The target is a Cof-type HAD-IIB family hydrolase from Clostridia.

Target sequence: MKTLYISDMDGTLLNNSGKVPRRSVEIINGLIKKGMLFTVATARSAMSAAELLKDIDISVPAVLMNGVFLFDLKNKKAVAYHEIPKDAFFAIAEIFVQRNKSPFAFFYGDDGKFTIEYTDFKLPVHRDFYEKRQGKFYGEFKKVSEYEILDDTHPVFMSLSDEYDELKPIYDAAQKINGVTCSFYADTYTPYWFLEIYSSKASKANGAKEVMTLVGADEIAAFGDNRNDILLFSRADRKYAVKNAVPELRRIADEVIGENNNDGVAEFLKKDFKA

Starting binder: SKEDDAKSQAFYQLVLQVLQFFKDRGIITDDEDKAYEAAKKAMQGGKLSQEEVQQIEEAFVRILEKLKN

Here is the predicted structure of the unmutated complex.
Amino acid sequence: MKTLYISDMDGTLLNNSGKVPRRSVEIINGLIKKGMLFTVATARSAMSAAELLKDIDISVPAVLMNGVFLFDLKNKKAVAYHEIPKDAFFAIAEIFVQRNKSPFAFFYGDDGKFTIEYTDFKLPVHRDFYEKRQGKFYGEFKKVSEYEILDDTHPVFMSLSDEYDELKPIYDAAQKINGVTCSFYADTYTPYWFLEIYSSKASKANGAKEVMTLVGADEIAAFGDNRNDILLFSRADRKYAVKNAVPELRRIADEVIGENNNDGVAEFLKKDFKA
Amino acid sequence: SKEDDAKSQAFYQLVLQVLQFFKDRGIITDDEDKAYEAAKKAMQGGKLSQEEVQQIEEAFVRILEKLKN
Repeated sequence: MKTLYISDMDGTLLNNSGKVPRRSVEIINGLIKKGMLFTVATARSAMSAAELLKDIDISVPAVLMNGVFLFDLKNKKAVAYHEIPKDAFFAIAEIFVQRNKSPFAFFYGDDGKFTIEYTDFKLPVHRDFYEKRQGKFYGEFKKVSEYEILDDTHPVFMSLSDEYDELKPIYDAAQKINGVTCSFYADTYTPYWFLEIYSSKASKANGAKEVMTLVGADEIAAFGDNRNDILLFSRADRKYAVKNAVPELRRIADEVIGENNNDGVAEFLKKDFKA
Repeated sequence: SKEDDAKSQAFYQLVLQVLQFFKDRGIITDDEDKAYEAAKKAMQGGKLSQEEVQQIEEAFVRILEKLKN
């Protein structure tokens, strides 16, 4: 029996400092050398996840951006992805434009490069988003007069940071469009909110199943900490909640394991994996 | 509050996604199907009655019990 081990990152594999602890790195790498199939499922982007996981020799595709990408961390390219349906993309772009908003629209090219389209920087936070990423990821920003889908590119994600009252009507309208999932939440560090839009086919749960198929695994053993891991658990054959997990996740877990700050995932893997 | 409204929407989205999984497997109950439709209504901007909110909350409890076993 071949098991795919798949872990959430924040609050699960990562400690409270947002890093994979050194002991976890050593244990997991040792088990990978023995044939363990291990990867992650996260909302984080490829750039963020790759940096945080740079010391773990993960060769199994990672489920990134809530399942938008199955991503080869070593070679920094998507193995598979879920695009926003083209009609949905243009309908949502029009909703933003009619309200004088300039979302960032993300495209993944057949050449493996990202392109980010925008029409304007309406707020300082939009320029900050650009400046923090320009020249630091595989791809580039493109200012456009209107949103377009270039040949051999595929829309994968749309986002905008703005005031709640500006985003709420866009969120409500976008939720009526078939084929997308909308995420709408407060920024921790500013009074602004984020609106994010991506394929409704994307989820950590769907991504985990897709990776299981790709690697020829027979079962999924999943690790998590929060409500958003309940869907992943619903698709897993074995379910493990870290001790710091929310009560409802602990309730449905097959076992509550050690906490994220004490290498809980890695210590469990050491006991469970048989070469 | 705005944060409370966003948390409610995230909760309804989660319930909808899990209940969709049950529907796809043919194990959804009549009460869960009502909760599915209520959650879908909320995600589309509809205003829920107290009865509909209760249906979603009760369905979530049943979801947890199903997943526990």

Nothing here was measured: all structures and effects on binding are computed predictions.

## Round 1: E3L

If we introduce E3L, should we expect the binder to improve? No, expect a decline. Glu3, in the binder's first helix, rests against target Trp193. Leucine might seem a natural partner for that ring, but the variant cannot be placed reliably on the target.

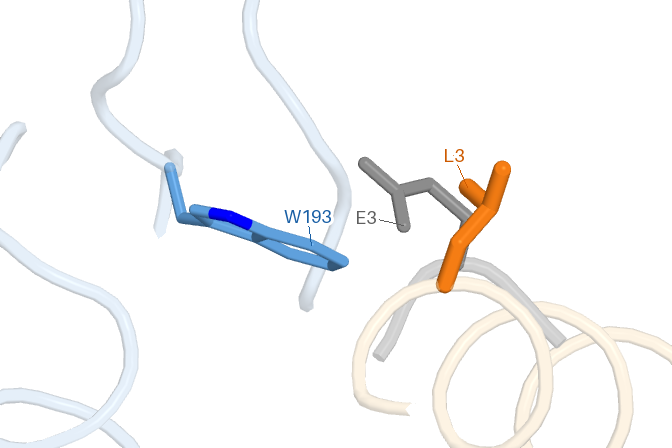
E3L beside Trp193, with the old side chain gray, the new one orange and target residues blue. The close-ups each come from a single predicted structure, whose polar contacts are dashed; the text goes by what most predictions agree on, which may be fewer bonds.

## Round 2: E3M

If we make E3M, do we lose affinity? Yes, predicted affinity falls sharply. Glutamate's contact with target Trp193 again gives way to an uncertain pose. With both hydrophobic replacements faring worse, glutamate's charge or polarity may matter here.

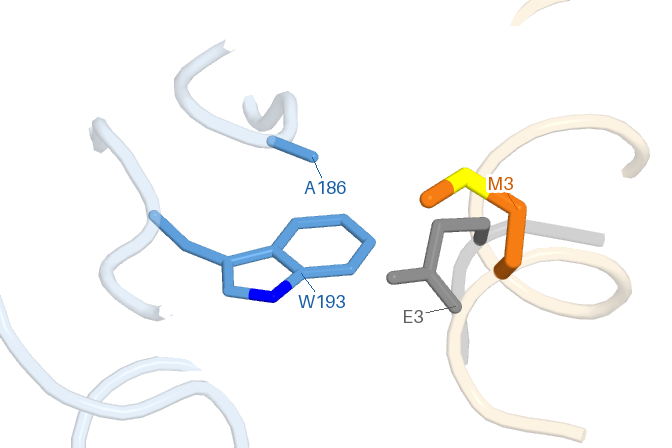
E3M near target Ala186 and Trp193.

## Round 3: F11Y

Before we order F11Y, does it hurt binding? Yes, modelled binding suffers badly. Phe11, in the first helix, lies against target Arg227, while the tyrosine variant has no dependable placement. Perhaps there is no room or hydrogen-bond partner for the added hydroxyl.

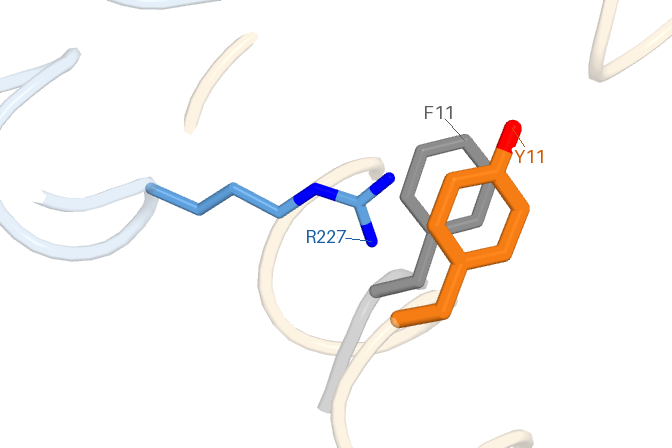
F11Y beside target Arg227.

## Round 4: L14F

How does L14F affect affinity for the target? Predicted affinity drops steeply. Leu14, a turn further along, nestles against target Arg227 and Ile230. Phenylalanine leaves the binding geometry unresolved, suggesting that a rigid ring is too bulky here.

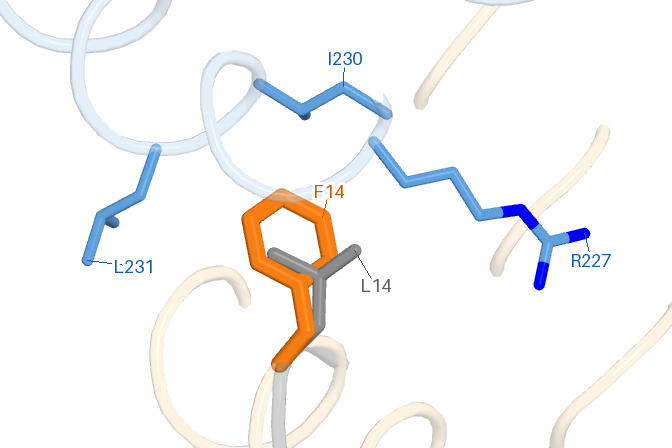
L14F laid onto the earlier design's pose, with target Arg227, Ile230 and Leu231.

## Round 5: F21H

Should we expect F21H to improve the binder? Yes, an improvement is expected. Phe21, late in the first helix, leans on target Arg235. Histidine keeps that contact and adds a hydrogen bond to the arginine, so its polarity or smaller size may help. This variant becomes the incumbent.

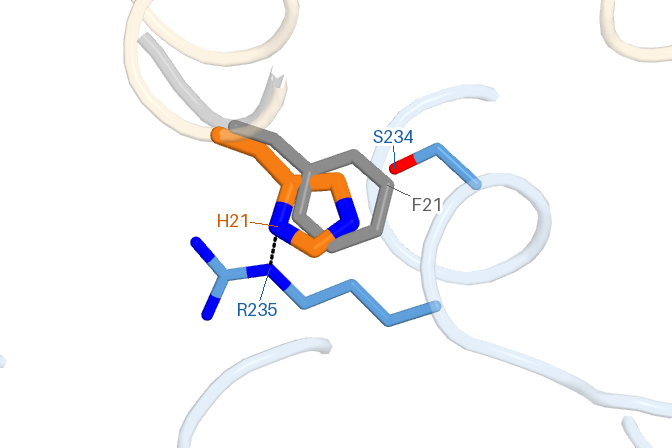
F21H beside target Ser234 and Arg235.

## Round 6: H21V

Does H21V cost us affinity? No, the predicted gain is large. Valine gives up the hydrogen bond but fits against both Ser234 and Arg235 of the target, and binder Leu64 now reaches target Ile230. The progression from phenylalanine to histidine to valine suggests that compactness matters more than the hydrogen bond, perhaps letting the helices sit closer. Val21 is carried forward.

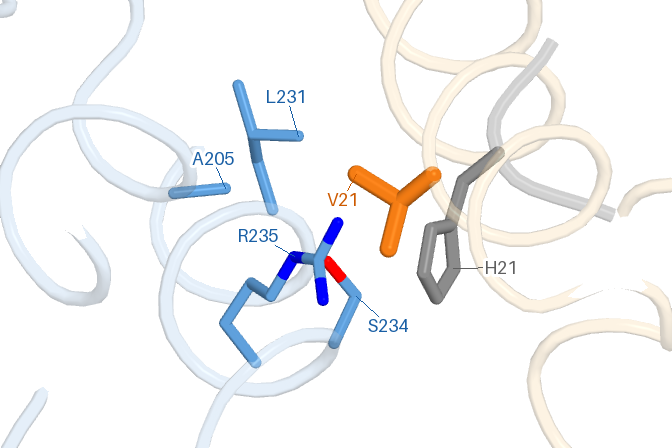
H21V among target Ala205, Leu231, Ser234 and Arg235.

## Round 7: R25Q

Would ordering R25Q mean accepting weaker binding? No, it is predicted to be essentially neutral. Arg25, in the first helix, hydrogen-bonds to the backbone of target Ser234 and lies along Arg235. The shorter glutamine only grazes them, so these contacts seem to add little overall. The incumbent keeps Arg25.

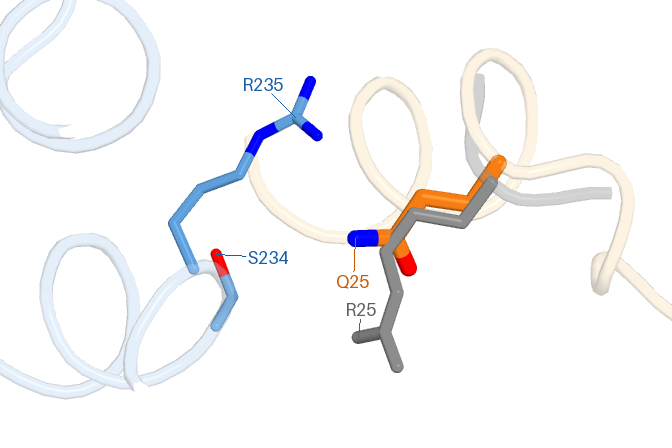
R25Q near target Ser234 and Arg235.

## Round 8: Q17F

What is the effect of Q17F on affinity? A large decrease is predicted. Gln17, in the first helix, sits against target Leu231. Although phenylalanine could suit a leucine neighbor, no trustworthy pose emerges, possibly because the ring crowds the site.

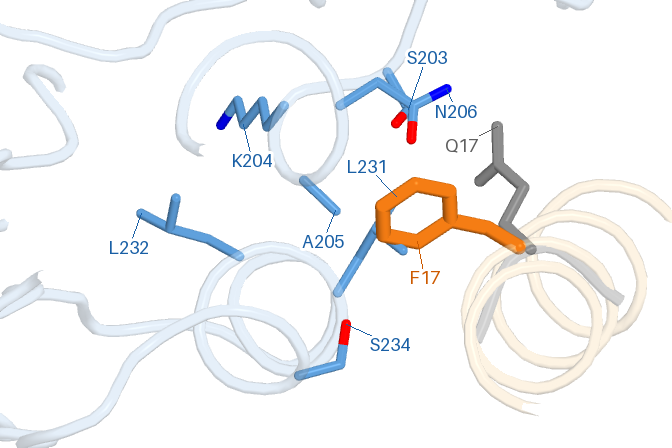
Q17F laid onto the earlier design's pose, near target Ala205, Leu231 and Ser234.

## Round 9: L67F

If we introduce L67F, should the binder get better? No, expect it to do worse. Leu67, in the third helix, contacts target Ser234 and Ile252 and makes a backbone hydrogen bond with Lys239. Phenylalanine also reaches target Ile230 and Phe233, but the hydrogen bond disappears. Binder Leu64 loses target Ile230, and binder Lys68 comes close to the like-charged target Arg251. These costs plausibly outweigh the broader packing.

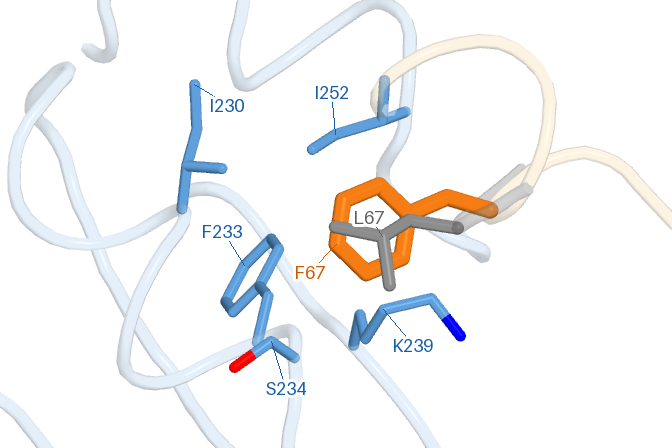
L67F among target Ile230, Phe233, Ser234, Lys239 and Ile252.

## Round 10: L64M

If we make L64M, does affinity fall? No, predicted affinity holds about level. Leu64, in the third helix, covers target Ile230 and Ile252; methionine keeps both and adds Glu248. Binder Val18 gains target Ser234, but binder Gln13 loses its hydrogen bond to the backbone of target Cys182, and binder Val21 slips off target Arg235. The trade appears even, and Leu64 stays.

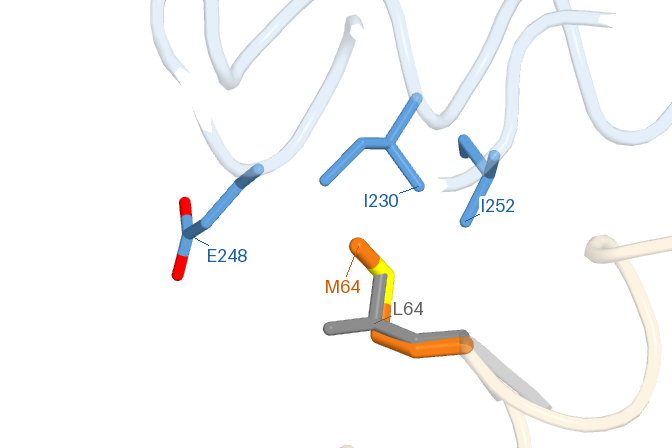
L64M with target Ile230, Glu248 and Ile252.

## Round 11: D5R+V21Y

Before D5R+V21Y goes on the order sheet, does it harm binding? Yes, predicted binding is far worse. In the first helix, Asp5 only brushes target Tyr164, while Val21 fits against target Ser234 and Arg235. The double variant lacks a reliable pose. Tyrosine's bulk is a plausible cause, given the earlier trend at position 21, but the charge reversal could also contribute.

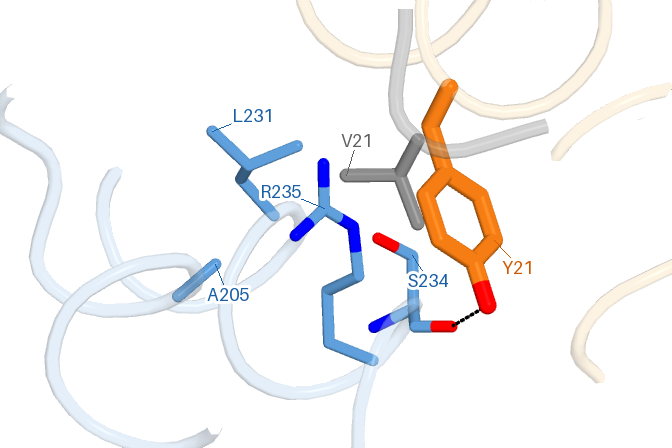
V21Y among target Ala205, Leu231, Ser234 and Arg235.

## Round 12: A6I+L64M

How does affinity respond to A6I+L64M? It is predicted to decrease. Ala6, in the first helix, touches target Trp193, and isoleucine adds Phe184. Met64 again adds target Glu248, and binder Val18 gains target Ser234. However, binder Val21 loses target Arg235 and binder Phe60 loses target Arg227. Since L64M alone is neutral, suspicion falls on the bulkier Ile6, by itself or in combination.

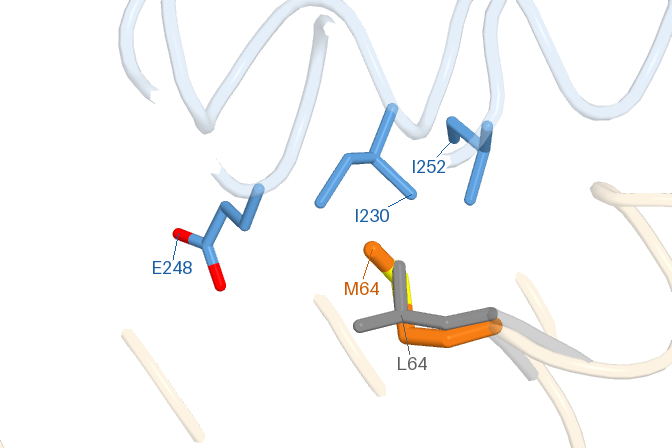
L64M, from the double variant, with target Ile230, Glu248 and Ile252.

## Round 13: L64A

Should we expect an improvement from L64A? No, a decline is expected. Leucine spans target Ile230 and Ile252, whereas alanine reaches only Ile252. A new contact between binder Leu14 and target Asn228 evidently does not compensate. Position 64 seems to need enough hydrophobic length to cover both isoleucines.

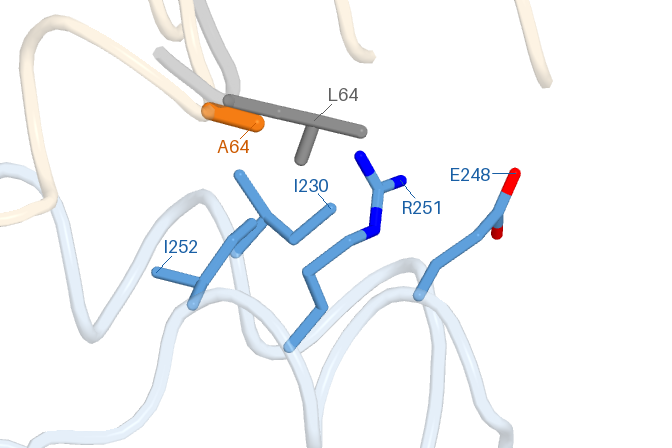
L64A near target Ile230, Glu248, Arg251 and Ile252.

## Round 14: Q44K+F60Y

Do we lose affinity with Q44K+F60Y? No, we are predicted to gain it. Gln44, in the second helix, skims target Gln175, Lys176 and Asn178; lysine forms a hydrogen bond to Asn178. Phe60, in the third helix, lies against target Arg227, Ile230 and Glu248. Tyrosine keeps the Ile230 packing and hydrogen-bonds to both charged residues. Binder Gln13 loses its bond to the backbone of target Cys182. The new polar contacts probably explain the gain, though neither change can be credited separately. Both enter the incumbent.

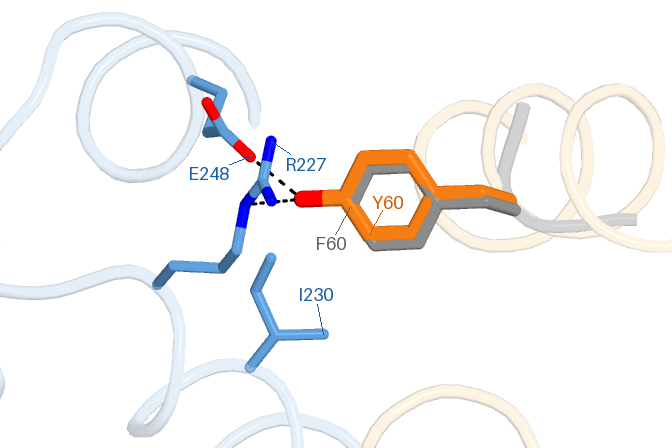
F60Y with target Arg227, Ile230 and Glu248.

## Round 15: Q9R

If we order Q9R, will binding suffer? No, little difference is predicted. Gln9, in the first helix, hydrogen-bonds to target Tyr171. Arginine instead lies against target Tyr171 and Phe184 and bonds to the latter's backbone, while binder Glu3 loses target Trp193. Gains and losses seem to cancel, so Gln9 stays.

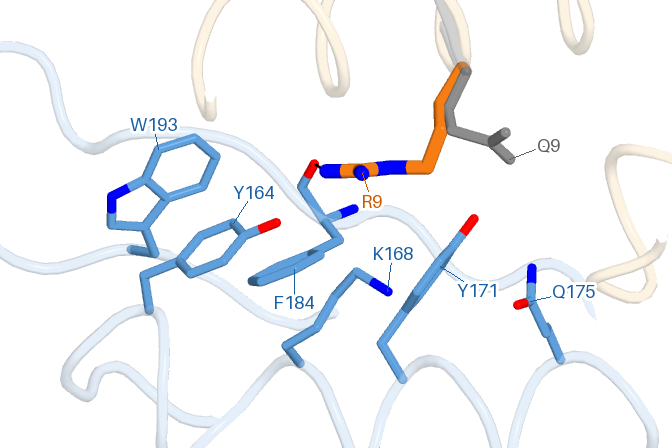
Q9R near target Tyr171, Phe184 and Trp193.

## What the target wants

The best design carries F21V+Q44K+F60Y and is predicted to bind far better than the start, with a confidently modelled interface.

Final binder: SKEDDAKSQAFYQLVLQVLQVFKDRGIITDDEDKAYEAAKKAMKGGKLSQEEVQQIEEAYVRILEKLKN

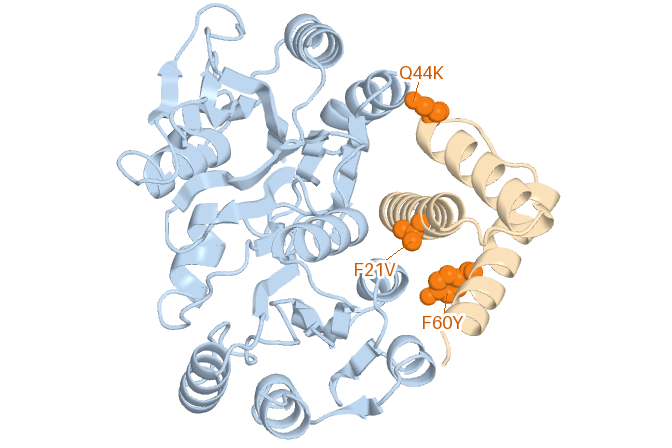
The final complex, with the target pale blue, the binder pale orange and side chains that differ from the start as orange spheres.

The predictions favor close, moderately sized packing along the target helix running from Arg227 to Arg235. On the binder, that means Phe11 and Leu14 against target Arg227, Gln17 and Val18 against Leu231, and a compact valine at 21 against Ser234. Target Ile230 and Ile252 suit leucine or methionine at binder position 64, with leucine preferred to phenylalanine at 67.

Around this core, the predictions favor binder Tyr60 and Lys44 as a pair, hydrogen-bonding to target Arg227, Glu248 and Asn178. They also favor keeping binder Glu3 and a small Ala6 beside target Trp193, while positions 9 and 25 accept either glutamine or arginine.

They argue against leucine or methionine at 3, tyrosine at 11, large rings at 14, 17, 21 and 67, and alanine at 64. Extra contacts alone do not ensure better predicted binding, especially when neighboring residues lose theirs.